# Editing a helical minibinder against FlgF

The binder covered a patch of strands and loops on the flagellar basal-body rod protein FlgF from Gammaproteobacteria, where prolines and other nonpolar side chains lay among asparagines and aspartates. All structures and binding effects described here were computed rather than measured.

Target sequence: MNDSTGVAEKTERPLDVAIQGAGYIAVQDKNGNEVYTRNGNIQQDDQGQLTIDGNLVLGDNGPIILPPNAIASFGSDGTLSVTPDDGDVTATMDIDRLKLVDIPVANLAKNPEGMLITADGVPAQRDENIKVSGGFLEGSNVSAVSEMMSSIAMNRQFEAQIKMMKTAEDISDAGNRLLRGS

Starting binder, 68 residues: SEEEMEKNVEEFLEKNKDEKEKFNEKQLEYLKKFLKFGQRTKSFKQLNPADQELYLHKMLKMFLKVYQ

This is the structural model for those sequences.
Amino acid sequence: MNDSTGVAEKTERPLDVAIQGAGYIAVQDKNGNEVYTRNGNIQQDDQGQLTIDGNLVLGDNGPIILPPNAIASFGSDGTLSVTPDDGDVTATMDIDRLKLVDIPVANLAKNPEGMLITADGVPAQRDENIKVSGGFLEGSNVSAVSEMMSSIAMNRQFEAQIKMMKTAEDISDAGNRLLRGS
Amino acid sequence: SEEEMEKNVEEFLEKNKDEKEKFNEKQLEYLKKFLKFGQRTKSFKQLNPADQELYLHKMLKMFLKVYQ
Repeated sequence: MNDSTGVAEKTERPLDVAIQGAGYIAVQDKNGNEVYTRNGNIQQDDQGQLTIDGNLVLGDNGPIILPPNAIASFGSDGTLSVTPDDGDVTATMDIDRLKLVDIPVANLAKNPEGMLITADGVPAQRDENIKVSGGFLEGSNVSAVSEMMSSIAMNRQFEAQIKMMKTAEDISDAGNRLLRGS
Repeated sequence: SEEEMEKNVEEFLEKNKDEKEKFNEKQLEYLKKFLKFGQRTKSFKQLNPADQELYLHKMLKMFLKVYQ
């Protein structure tokens, strides 16, 4: 059983979340299967999709997409809100909501890639009582297997940060080319 | 204005009816929120009308890649 819970640590990244108490975040793996994680280090790819360790974060409408030019935040129930890039908080919109689930230990299993799945193969139901802290990330109080997963995630996060910096340059350049091509 | 932005969303989706019809009601509601939000951004407001339409097309393509 890998039901260890770490202490939430303030990271100030708006896309980091820490689950309060028990529970998991539902994500979609590369094969389209719903899997689960306690890792709340959410990244945005260059298509606006939210990911954890390369898996698509699931919301009310399937994979969550973050609009461009938005300031994102997560509310305590997992609600994703966006504010325009001029910072006008009165124009803030709730656009989606994390699928947060509670899976009993008896129904908890791992797939060959080390991700959590339901043992009965039935996707977990959303639990409306699970709360999260936006801008926090659960610290490490994990097994040796989870430490290996964390090292891989750190390498992917580093590459994603480099890609995000390059994508920001490319989006600016592409915007200029689109304007000139008009 | 809020009414003008909603009107622009409906006109944009009507011009792109073939793509609009690929989405179910929940996805379409999400897409409409997406397109409305985009018009509130500084990046959108700074564009001329032709480039504003391209901005909305980019947002539509984001949805097509995710949900189609």

At the start, binder helix 3 laid Y30, F34 and F37 across the patch. S43 in helix 4 hydrogen-bonded to target N69 and D85, while helix 5 covered target P63, I65 and P68. Each candidate was made from the best design so far, called the parent, and compared with it.

## Candidate 1: Y to I at position 30

Changing Y to I at position 30 ranked worse. The tyrosine had rested against target N61, I95 and D96, hydrogen-bonding to D96 and the I65 backbone. Isoleucine kept only N61, probably because it is shorter and has no hydroxyl. Binder Y67 also lost its hydrogen bond to the target P63 backbone.

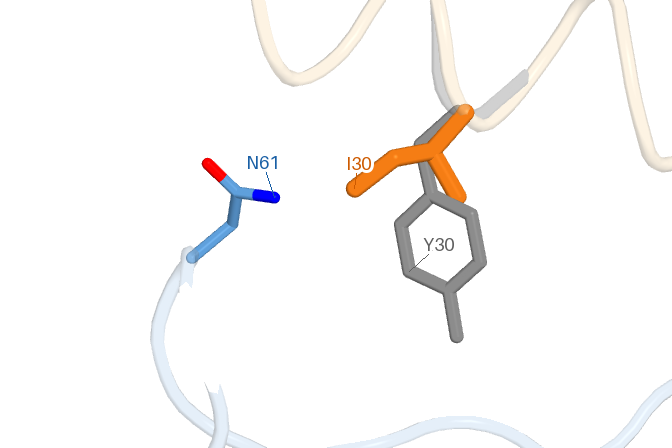
Y to I at position 30 beside target N61, with the old side chain gray, the new one orange and target residues blue. Throughout, dashed lines are the polar contacts of just the one model drawn; the text follows the consensus of the predictions, so the two can differ.

## Candidate 2: F to K at position 37

With F to K at position 37, the modelled interface deteriorated sharply. The ring had occupied a largely nonpolar site formed by target P67, A70, V82, T83, P84 and M93. The variant could not be placed reliably, plausibly because burying a charge there is costly.

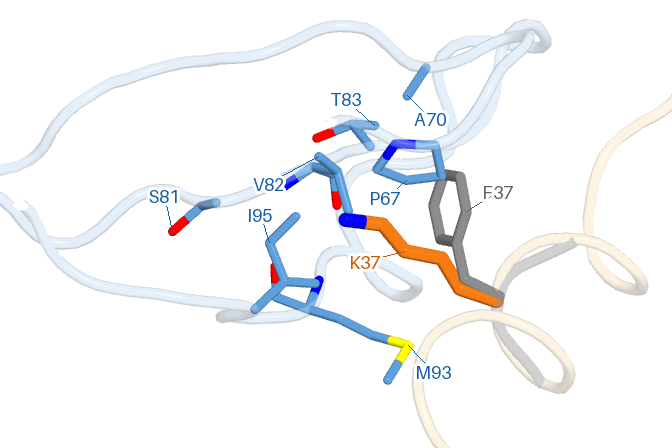
F to K at position 37, overlaid on the parent's pose near target P67, A70, V82 and M93.

## Candidate 3: F to Q at position 37, L to K at position 54

Pairing F to Q at position 37 with L to K at position 54 left the ranking essentially unchanged, and the parent stayed. The binder adopted a different pose, in which Q37 left the ring's site to touch target I65 and hydrogen-bond to its backbone. Position 54, in helix 5, had no lasting contact before or after. The new arrangement may have offset the lost packing.

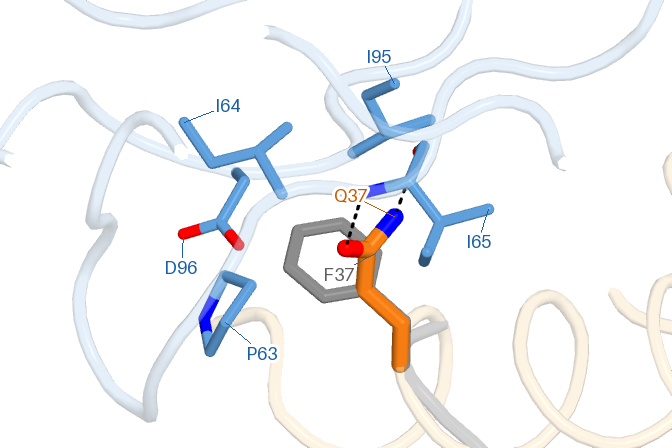
F to Q at position 37 in the new pose, near target P63, I64 and I65.

## Candidate 4: F to D at position 37

F to D at position 37 was predicted to destabilize the complex greatly. No dependable pose emerged. A short carboxylate that prefers water seemed a poor substitute for a ring lying against target P67, V82 and M93.

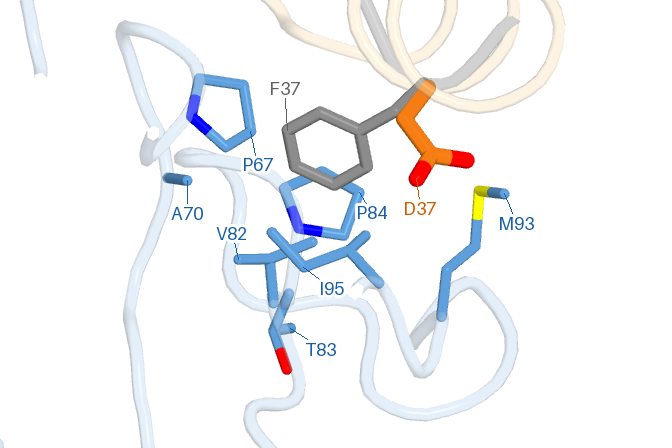
F to D at position 37, overlaid on the parent's pose near target P67, V82, P84 and M93.

## Candidate 5: F to I at position 34

Changing F to I at position 34 ranked better and gave a new parent. Phenylalanine had contacted target I65, L66 and P67, whereas isoleucine sat against P67 and I95. Binder helix 5 also gained contacts with a helical part of the target: L54 met M165, and K58 hydrogen-bonded to Q161. The smaller, still nonpolar side chain may have let the binder settle differently.

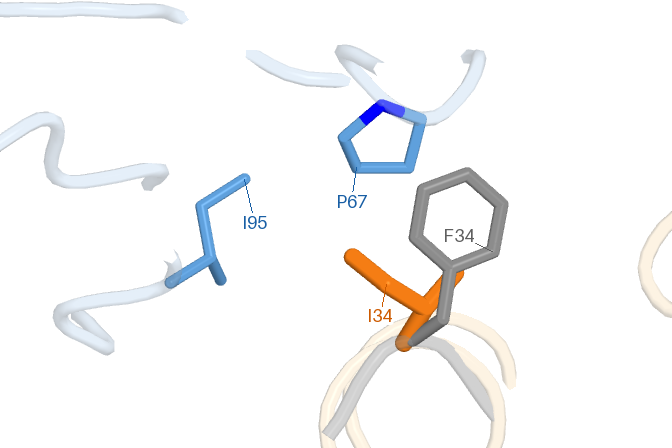
F to I at position 34 beside target P67 and I95.

## Candidate 6: R to I at position 40, E to F at position 53

With R to I at position 40 and E to F at position 53, the modelled interface improved, and both edits were carried forward. In helix 3, R40 had touched target A91, while I40 met P84, a reasonable nonpolar partner. Position 53, in helix 5, held no persistent contact either way. Binder S43 gained a backbone hydrogen bond to target D85, and binder L54 lost target M165. Neither edit was tested alone, so the credit could not be assigned.

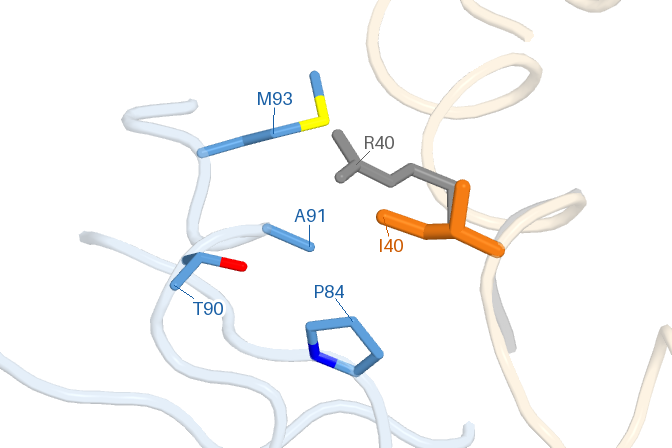
R to I at position 40 near target P84, T90, A91 and M93.

## Candidate 7: K to R at position 26, V to D at position 66

K to R at position 26 together with V to D at position 66 ranked far worse. K26, in helix 3, had only grazed target D60 and N61, while V66, in helix 5, had leaned on target Q49 and I65. The variant's placement was uncertain. A charge beside I65 was a plausible cause, though the arginine could have contributed.

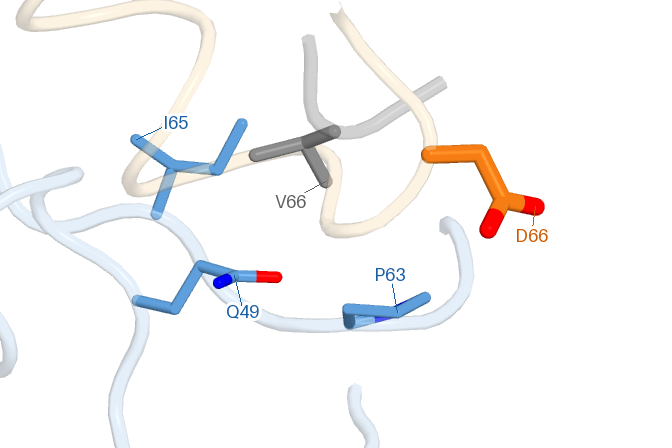
V to D at position 66, overlaid on the parent's pose near target Q49, P63 and I65.

## Candidate 8: K to E at position 33

After K to E at position 33, the modelled interface deteriorated severely. This helix 3 lysine had only brushed target M93, D94 and I95, yet the variant had no trustworthy pose. Repulsion from D94 was possible, but such light contacts did not explain the size of the loss.

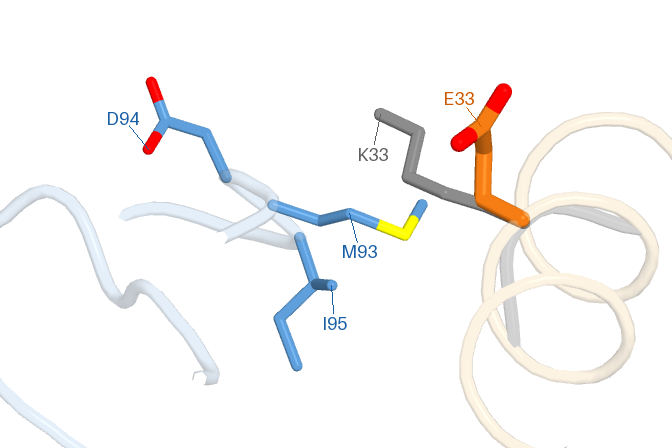
K to E at position 33, overlaid on the parent's pose near target M93, D94 and I95.

## Candidate 9: T to S at position 41, M to K at position 62

Combining T to S at position 41 with M to K at position 62 was predicted to destabilize the complex strongly. The binder's loop residue T41 had touched target N69, and M62, in helix 5, had nestled against target P68, M154 and F158. No convincing pose remained. Lysine's charge probably suited those nonpolar neighbours badly, although its effect was not isolated.

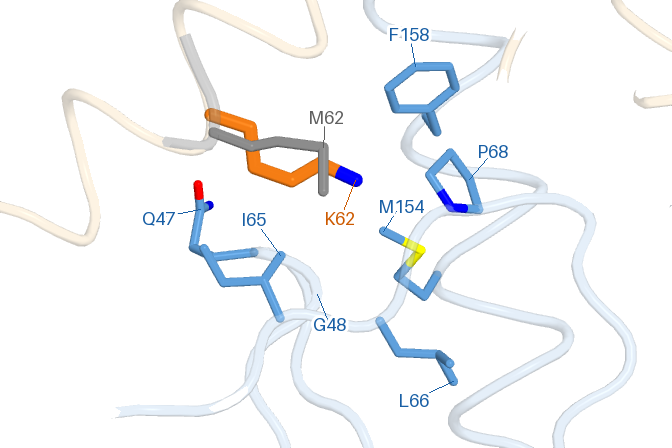
M to K at position 62, overlaid on the parent's pose near target P68, M154 and F158.

## Candidate 10: Y to E at position 30, T to I at position 41

The candidate with Y to E at position 30 and T to I at position 41 ranked far worse and could not be positioned with confidence. Glutamate would replace a hydrogen-bond donor to target D96 with a like charge, and isoleucine would add nonpolar bulk beside target N69. Either might have hurt.

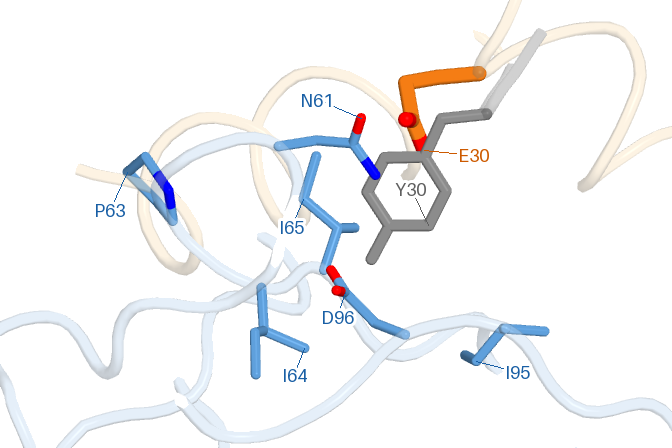
Y to E at position 30, overlaid on the parent's pose near target N61, I65, I95 and D96.

## Candidate 11: Y to K at position 30

Y to K at position 30 made the modelled interface deteriorate greatly. Lysine formed a salt bridge with target D96 but gave up target N61, I95 and the hydrogen bond to the I65 backbone. Binder Y67 also lost contact with I65. A charge pair apparently could not replace the ring and hydroxyl.

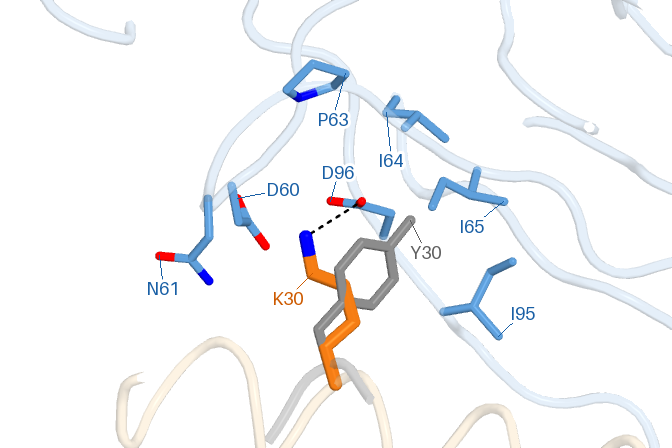
Y to K at position 30 near target N61, I65, I95 and D96.

## Candidate 12: K to Y at position 65, Y to I at position 67

Together, K to Y at position 65 and Y to I at position 67 ranked much worse. At the end of helix 5, K65 had touched target Q47, while Y67 had lain on target I65 and hydrogen-bonded to the P63 backbone. Isoleucine's side chain cannot make that bond, but with paired edits and no reliable pose, the cause stayed open.

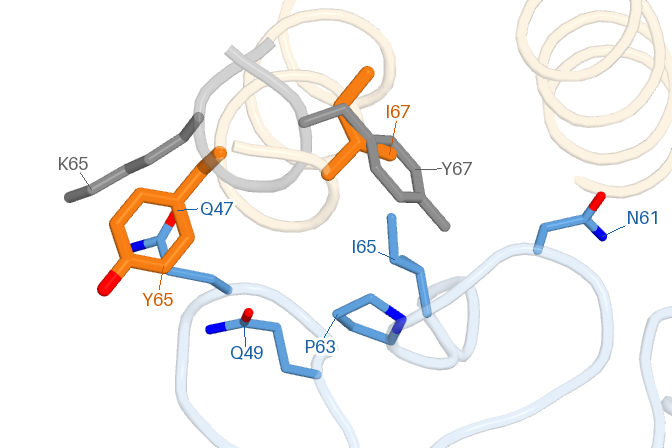
K to Y at position 65 and Y to I at position 67, overlaid on the parent's pose near target Q47, P63 and I65.

## Candidate 13: F to I at position 37, L to F at position 54

F to I at position 37 plus L to F at position 54 was predicted to destabilize the complex severely, leaving its geometry unresolved. Isoleucine may have underfilled the ring's site between target P67 and M93. Alternatively, phenylalanine may have crowded target I162 and K166, which the parent's L54 had contacted.

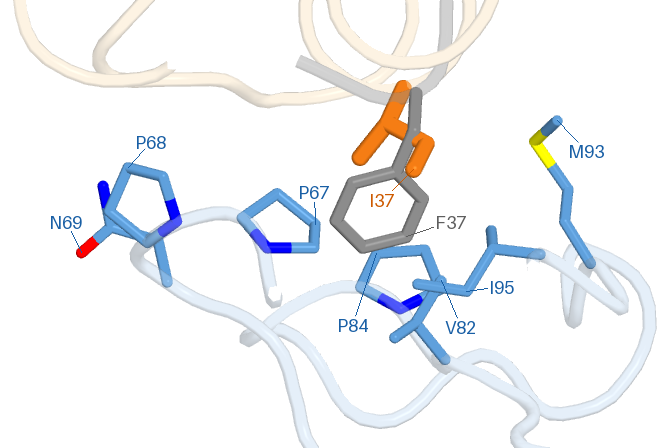
F to I at position 37, overlaid on the parent's pose near target P67, V82, P84 and M93.

## Candidate 14: S to H at position 43

Changing S to H at position 43 ranked far worse. Serine had hydrogen-bonded to target N69 and D85, whereas histidine kept no consistent contact. The pose shifted, and binder F37 lost target P67, T83 and P84. The larger side chain probably did not fit between the target's loops.

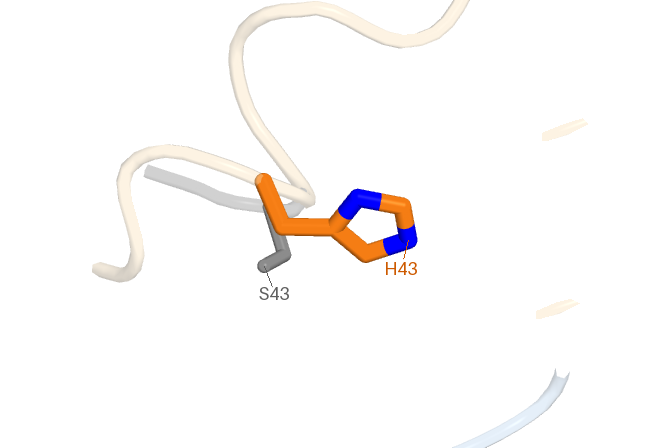
S to H at position 43, with no target residue close enough to be drawn.

## Candidate 15: F to I at position 37, Y to H at position 67

With F to I at position 37 and Y to H at position 67, the modelled interface deteriorated sharply, and no credible pose was found. The ring against target V82 and M93 was gone, and the shorter histidine may have missed the target P63 backbone. Their separate effects were unknown.

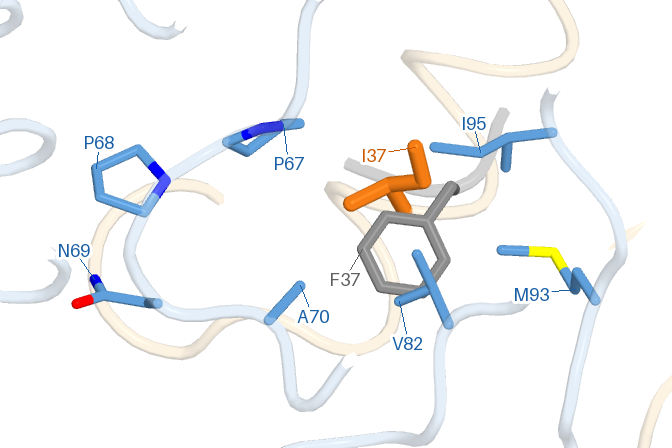
F to I at position 37 near target P67, A70, V82 and M93.

## Candidate 16: K to M at position 33

K to M at position 33 was predicted to destabilize the complex greatly, with no well-defined pose. Like glutamate, methionine removed a positive charge near target D94, so repulsion alone could not account for both results. That charge may have mattered, though lysine's faint contacts offered no firm explanation.

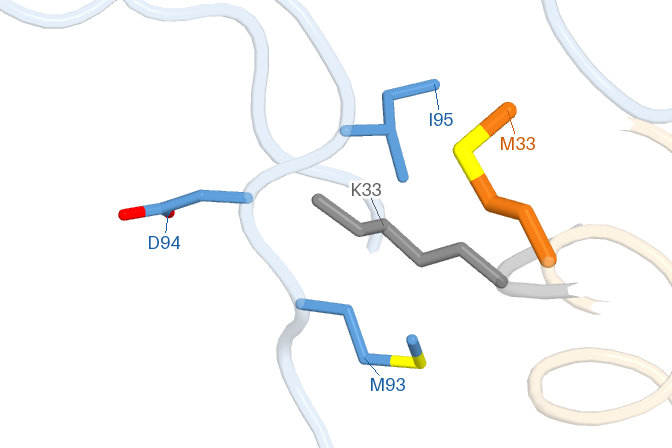
K to M at position 33, overlaid on the parent's pose near target M93, D94 and I95.

## The resulting design and what the target wants

Candidate 6 was the best overall and ranked far better than the start, with a confidently predicted interface. It carried F to I at position 34, R to I at position 40 and E to F at position 53.

Final sequence: SEEEMEKNVEEFLEKNKDEKEKFNEKQLEYLKKILKFGQITKSFKQLNPADQFLYLHKMLKMFLKVYQ

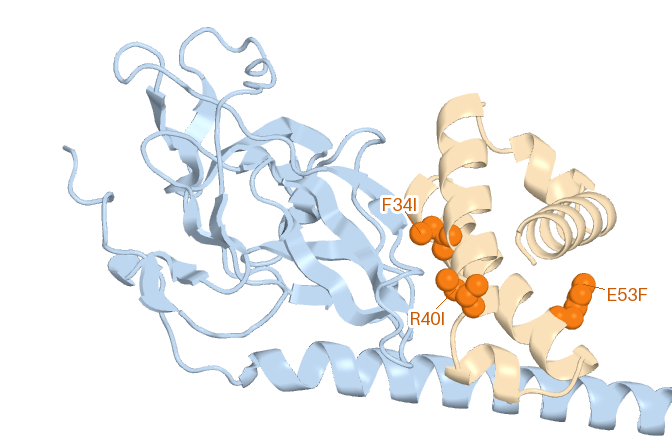
The final complex, with the target pale blue, the binder pale orange and side chains that differ from the start as orange spheres.

On binder helix 3, the predictions favored tyrosine at 30 for both packing and hydrogen bonds, isoleucine over phenylalanine at 34, and lysine at 33 despite its light contacts. They favored phenylalanine at 37 for the site around target P67, V82 and M93; glutamine drew level only with another edit and a different pose. In helix 4, they favored a small, hydrogen-bonding serine at 43.

Evidence elsewhere came from paired edits. It leaned toward nonpolar side chains at binder positions 40, 62 and 66 and tyrosine at 67, with helix 5 also reaching target F158 and I162. The predictions argued against charges at binder positions 30 and 37, extra bulk at 43, and removing the lysine at 33.